The target was a DUF4412 domain-containing protein from Rhodohalobacter.

Target sequence: MRVKKYYKTVFTALLITLLFSGISLAQPSADRLAEEMMSKNAEWLSDVETLTMTMQMNEGGLIPDMTTRYVKKTNENGTPYLDIENEDDMEMDFSAMAGSVDQMVELIRGAESITEESLNGMNTYKIYVNDRELLQSLDQSEMEMEEMEIVFDSATFWIETNNMYVRKIFMEQTVEGDQNMSMEMNLDDYEVHSSYPIPMVMTMKIGGISSQFSEEEMAEARKAMREMEKQLSQMPEGQREAIERQLKPQMEQFERMLESDEGMTMKMTVTDVKVNE

Starting minibinder sequence: MIFILKKFIIYLEYTIALLEKLKDFLSENGPDDETRKKIDKVLDFQLRVLRNILKLLRSILRFFFGGDDDDDDD

Modelled complex:
């Protein structure tokens, strides 16, 4: 909800209302924001039956552009969502893309705080969740069998106030009991296609990767990287060029991670959108 | 927008597969044993990092977008 510009009188009225209600500022705002998100999701998907998107990783290169077709479905709660048409191509069993709005609604209603702040010149609702019971109840990971225990510590969303577009997501996790890792996602350059808003540029940053390794392991990796680069420079040009062409971007990012705690960055750009075709 | 997050997982899986293919190629057709061992050490470390990131992203996707409330019962 947008707050009026002239805060002197409005602030006094809001303060008096809160004193009489006995309810925290976040609760009425949370329910309204959750309802607005549900309403926007339905509006955005109202004219969509299929969506085909072509996406490019890291401005192109050795990884081919990917084209994915999505189909609108409705979950048990009556919430519309988009699901990958050929789900069998994914190795993860995700049955509930619909849970995406429903899950966000539960997070909004359980937020520790909802505040307004400027993000890159946009007015946003900043929604912060640190309730471990809530985060754990939504966590469906069974990663212990995959040798890495992950516990979610917090989740933060930035939602643009004027249109409800998600602009940023930030999550913090504790891995293996003592390793602090983070995921940041920025969603930019929204375009509307048949009433559905699509972030045409998405950047993901994974932080805290070095916390998974000892300083000794990191030093050994840096040394091994320098030796590999030396050996590659001594290979015949044809063989070396083929290897470098396929892996150079990945090796450069990995080298930066080894030399500093910059983390890993991935950028995805939508290059084509087709709705109902 | 949220369904797009699955694409980051696919790109990581593709990158891991490329590194594994390179590792196999070098083990069969690469330089001398000493050089191959040095390259394998770097590739193994990089694969370990990428697999850990992949596991993290899968957990994040399940946390935000997963769940079994898809109802296939039309």
């Amino acid at each position: 909800m947008r707050v009026k510009k002239y805060y002197k009188t409005v602030f006094t009225a809001l303060l008096i209302t809160l004193l009489f209600s006995g309810i925290s500022l976040a609760q009425p705002s949370a329910d309204r924001l959750a309802e607005e998100m549900m309403s926007k999701n339905a509006e955005w998907l109202s004219d969509v039956e299929t969506l085909t998107m072509t996406m490019q990783m890291n401005e192109g290169g050795l990884i081919p552009d990917m084209t994915t077709r999505y189909v609108k479905k409705t979950n048990e709660n009556g919430t519309p969502y988009l699901d990958i048409e050929n789900e069998d191509d994914m190795e993860m069993d995700f049955s509930a893309m619909a849970g995406s709005v429903d899950q966000m609604v539960e997070l909004i209603r359980g937020a520790e705080s909802i505040t307004e702040e400027s993000l890159n010149g946009m007015n946003t609702y900043k929604i912060y969740v640190n309730d471990r019971e809530l985060l754990q109840s939504l966590d469906q990971s069974e990663m212990e069998m995959e040798e890495m225990e992950i516990v979610f510590d917090s989740a933060t969303f930035w939602i643009e106030t004027n249109n409800m577009y998600v602009r940023k997501i930030f999550m913090e996790q504790t891995v293996e009991g003592d390793q602090n890792m983070s995921m940041e996602m920025n969603l930019d350059d929204y375009e509307v296609h048949s009433s559905y808003p699509i972030p045409m540029v998405m950047t993901m940053k994974i932080g805290g990767i070095s916390s998974q390794f000892s300083e000794e392991e990191m030093a050994e990796a840096r040394k091994a990287m320098r030796e590999m680069e030396k050996q590659l420079s001594q290979m015949p040009e044809g063989q070396r060029e083929a290897i470098e062409r396929q892996l150079k971007p990945q090796m450069e990012q990995f080298e930066r991670m080894l030399e500093s705690d910059e983390g890993m960055t991935m950028k995805m750009t939508v290059t084509d959108v087709k709705v109902n075709e | 927008m949220i369904f797009i997050l699955k694409k980051f997982i696919i790109y990581l899986e593709y990158t891991i597969a490329l590194l594994e293919k390179l590792k196999d190629f070098l083990s069969e057709n690469g330089p001398d044993d000493e050089t191959r061992k040095k390259i394998d050490k770097v590739l193994d470390f990089q694969l370990r990092v990428l697999r850990n990131i992949l596991k993290l992203l899968r957990s994040i996707l399940r946390f935000f977008f997963g769940g079994d409330d898809d109802d296939d019962d039309d």

All structures and effects on binding described here came from computational prediction, not from laboratory measurement.

The first candidate changed binder Gln46 to Met and ranked better than the starting design. In helix 2, the glutamine had rested against target Phe254 and hydrogen-bonded to the backbone of target Gln250. Methionine gave up that bond but packed against both residues, suggesting that a flexible, nonpolar side chain suited the site beside the aromatic ring. This candidate became the working design.

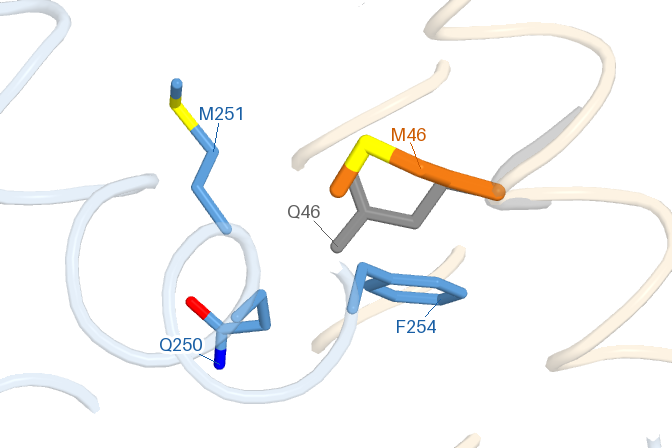
Binder Gln46 to Met, with the old side chain in gray, the new one in orange, and target Gln250, Met251 and Phe254 in blue. Each close-up shows one of several predicted models, with close polar atoms joined by dashes; some don't hold up in repeat predictions, and the text doesn't count them.

Combining Arg48 to Tyr with Leu56 to Val in binder helix 2 lowered predicted affinity. Tyrosine kept arginine's contact with target Phe213 but lost the salt bridge to Glu217, while the shorter valine exchanged target Ile150 and Gln173 for Met181. Either loss could have been responsible, and neither replacement was kept.

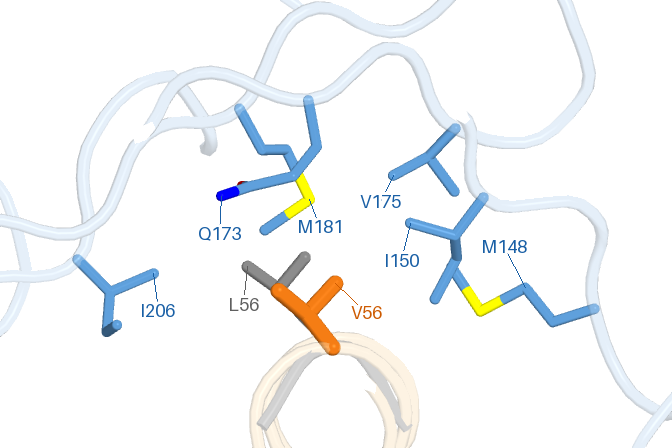
Binder Leu56 to Val, with target Ile150, Gln173 and Met181.

With Phe63 to Asp, also in binder helix 2, the ranking was about the same. The ring had sat among target Leu107, Leu135, Leu138, Asp139, Phe152 and Met171, whereas aspartate hydrogen-bonded to target Ser137. Binder Phe64 picked up the contacts with target Leu107 and Leu135, which may have offset the lost packing. The working design retained Phe63.

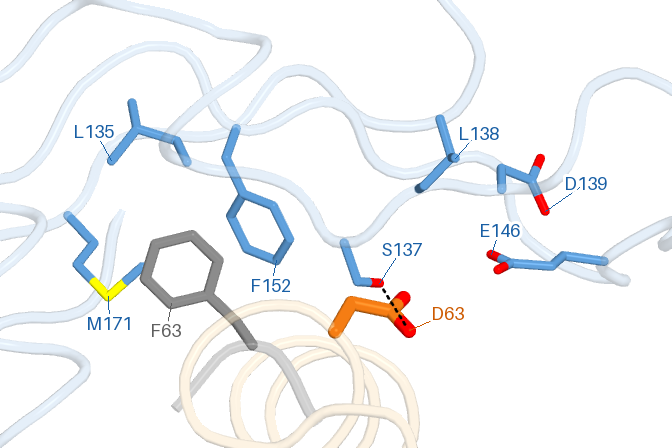
Binder Phe63 to Asp, with target Leu135, Ser137, Leu138 and Phe152.

Tyr11 to Arg, in binder helix 1, scored below the working design and was dropped. Arginine still touched target Met57 and Ile63, but lacked tyrosine's packing against Asn58 and Met266 and its hydrogen bonds to Asn58 and Gln250. The site appeared to prefer a ring with a polar tip over a flexible, charged chain.

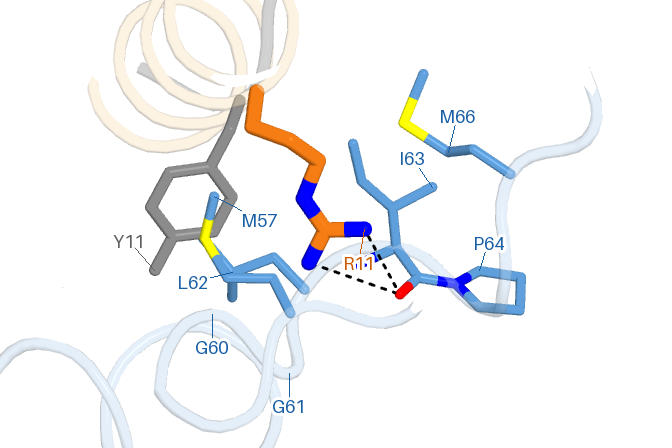
Binder Tyr11 to Arg, with target Met57, Leu62 and Ile63.

Predicted affinity was essentially unchanged by Glu13 to Ala in binder helix 1. Glutamate had lain against target Met92, and alanine made no consistent contact, so that interaction probably contributed little. The replacement was not adopted.

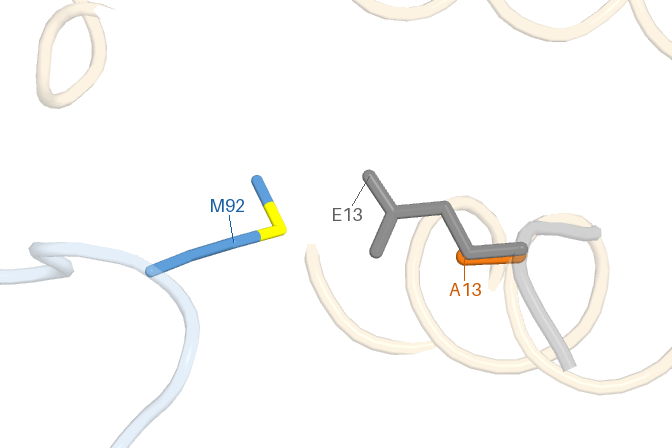
Binder Glu13 to Ala, with target Met92.

A candidate pairing binder Ile10 to Leu with Arg48 to Tyr was inferior by the score and was set aside. In helix 1, position 10 shifted from target Met66 and Met92 to Met90. Tyrosine again kept target Phe213 while losing the salt bridge to Glu217. The lower ranking of both Tyr48 candidates suggested that this charge pair mattered, although the replacement was never tested alone.

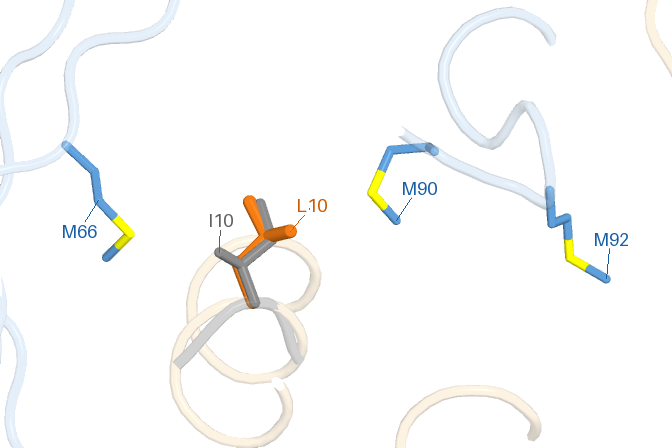
Binder Ile10 to Leu, with target Met66, Met90 and Met92.

Changing Ile53 to Leu in binder helix 2 gave a worse ranking, so isoleucine stayed. Both side chains met target Ile206, Ile209 and Met264, leaving the result unexplained by local contacts. The different branching may have disturbed the wider fit, since contacts in helix 1 disappeared, including that of binder Leu5 with target Met204.

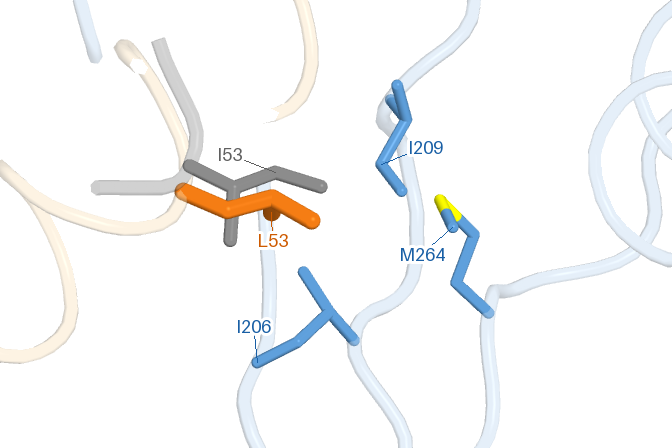
Binder Ile53 to Leu, with target Ile206, Ile209 and Met264.

Lys6 to Leu, in binder helix 1, scored about level with the working design. Leucine preserved packing against target Ile84 and Phe94 but lost the Met97 contact and the hydrogen bond to the Phe94 backbone. Removing a charge from these nonpolar surroundings may have balanced those losses. The replacement was not carried forward.

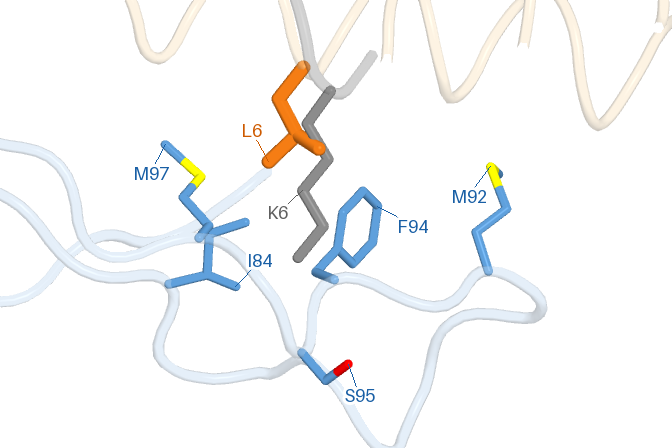
Binder Lys6 to Leu, with target Ile84, Phe94 and Met97.

After Ile39 to Asn in binder helix 2, predicted affinity fell. Isoleucine had fitted against target Met228 and Gln231, which asparagine only grazed. A polar amide was probably a poor substitute for hydrocarbon beside the methionine, and the working design kept Ile39.

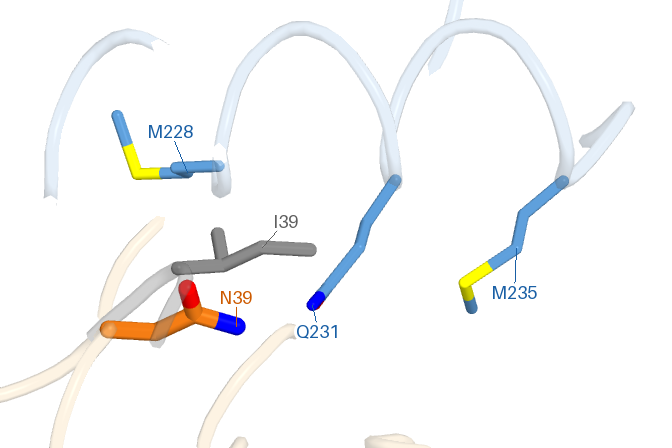
Binder Ile39 to Asn, with target Met228, Gln231 and Met235.

Together, binder Asn29 to Lys in helix 1 and Leu61 to Phe in helix 2 scored above the working design. Asparagine had had no stable target partner, and lysine only brushed target Gln239. Phenylalanine lost leucine's contact with target Phe94 without settling on another. These local changes did not explain the gain, although binder Leu26, Pro31 and Lys38 gained contacts with target Ile243, Met235 and Gln231, respectively. Both replacements were carried forward, with their separate contributions unknown.

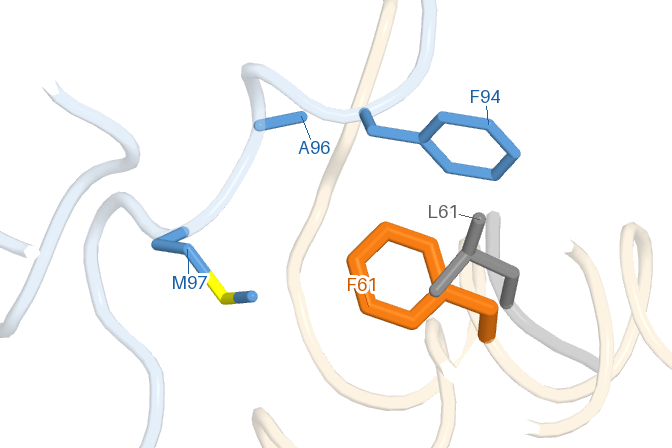
Binder Leu61 to Phe, with target Phe94, Ala96 and Met97.

Binder Lys6 to Tyr raised predicted affinity and entered the working design. In the preceding design, lysine had contacted only target Phe94. Tyrosine lay against target Tyr70, Ile84, Phe94 and Met97 and hydrogen-bonded to Tyr70. Since leucine had made little difference here in an earlier background, the benefit plausibly came from the broad ring and its hydroxyl rather than from charge removal alone.

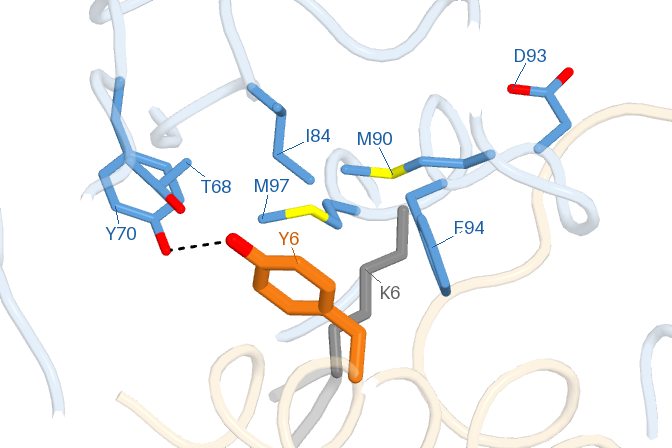
Binder Lys6 to Tyr, with target Tyr70, Ile84, Phe94 and Met97.

Asp69 to Ser, in the binder's acidic tail, left the ranking much as it was and was not kept. Aspartate had only skimmed target Gln140, and serine found no lasting partner, consistent with a peripheral position.

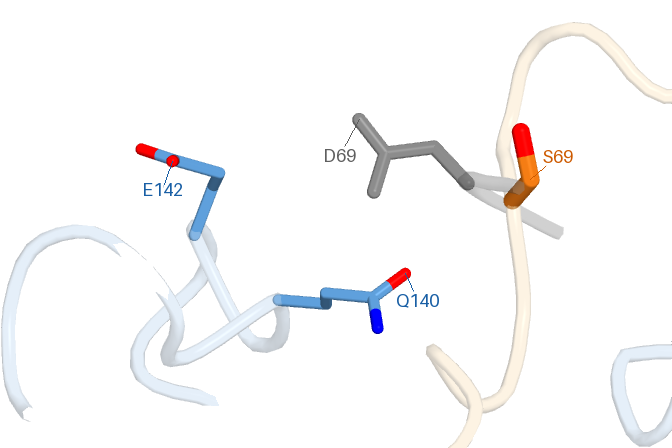
Binder Asp69 to Ser, with target Gln140 and Glu142.

The candidate with Lys7 to Pro in binder helix 1 was comparable by the score. Proline remained against target Met55 and Met268 but lost the Met66 contact and the hydrogen bond to Thr68. Proline usually strains a helix, but repacking nearby may have compensated, as binder Phe3 gained contacts with target Leu51 and Tyr196. Lysine was retained.

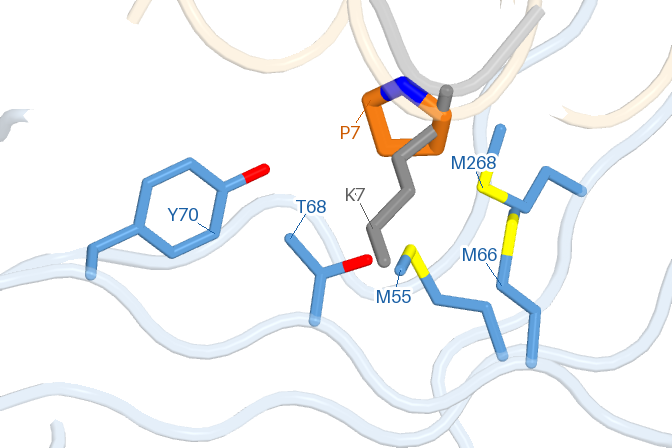
Binder Lys7 to Pro, with target Met55, Met66, Thr68 and Met268.

With Arg62 to Leu in binder helix 2, predicted affinity held roughly steady. Leucine maintained arginine's contact with target Met92 and added Gln140, so the positive charge seemed dispensable. The working design was left unchanged.

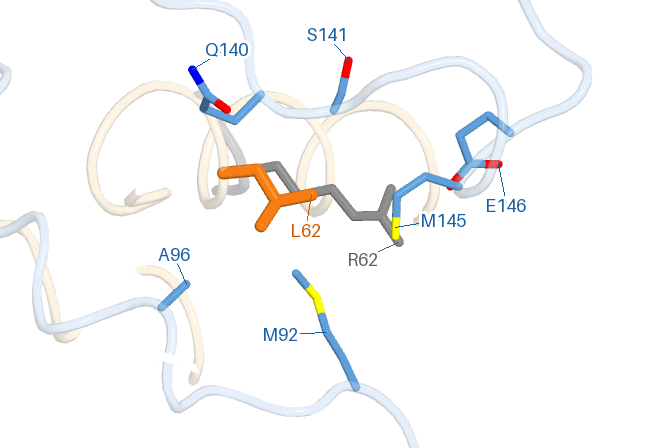
Binder Arg62 to Leu, with target Met92 and Gln140.

Lys38 to Glu, a charge reversal in binder helix 2, ranked about equally and was not adopted. The side chain's contact moved from target Gln231 to Glu227. Bringing like charges together carried no evident penalty, perhaps because they could remain solvated.

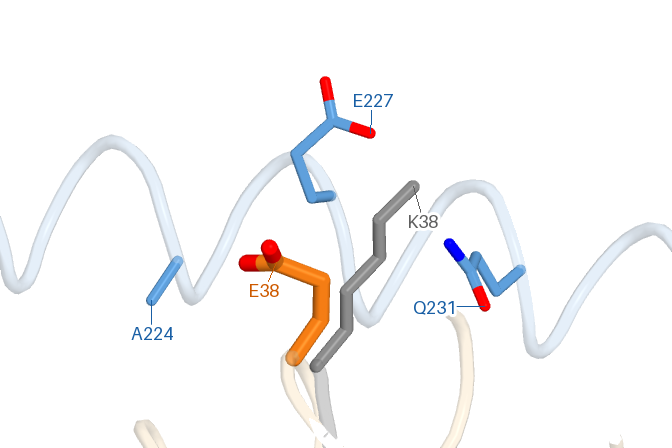
Binder Lys38 to Glu, with target Ala224, Glu227 and Gln231.

The best design overall combined Gln46 to Met, Asn29 to Lys, Leu61 to Phe and Lys6 to Tyr. It ranked far better than the starting design, and its interface was predicted with confidence.

Final sequence: MIFILYKFIIYLEYTIALLEKLKDFLSEKGPDDETRKKIDKVLDFMLRVLRNILKLLRSIFRFFFGGDDDDDDD

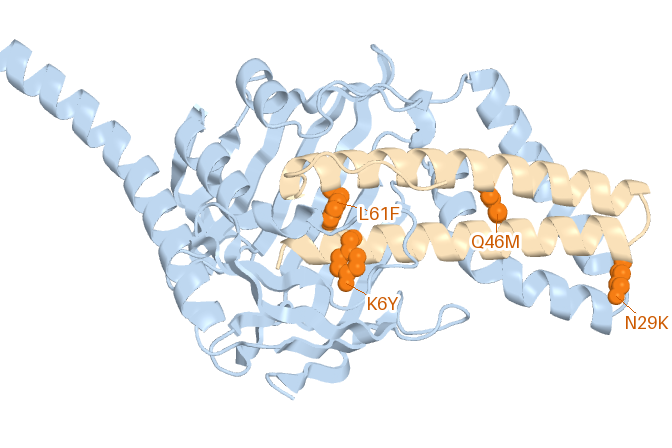
The final complex, with the target in pale blue, the binder in pale orange and the replaced side chains as orange spheres.

Overall, the predictions favored a binder whose two helices presented large nonpolar and aromatic side chains to a methionine-rich target surface. In binder helix 1, they favored tyrosine at positions 6 and 11, where ring packing came with hydrogen bonds. In helix 2, they favored methionine at 46 beside target Phe254, isoleucine at 39 and 53, and probably arginine at 48 opposite target Glu217. Binder Lys29 and Phe61 were supported only as a pair, with the ring reaching target Met92, Phe94 and Met97 in the final model. Binder Ile4, Phe8, Phe45 and Val49 also packed extensively but were never varied.

The changes to avoid, by these predictions, were arginine at binder position 11, a polar amide at 39, altered branching at 53, and Tyr48 combined with either Val56 or Leu10. Positions 7, 13, 38, 62, 63 and 69 tolerated the replacements tried without benefiting from them. Extensive contact, as at binder Phe63, therefore did not by itself make a side chain necessary for predicted affinity.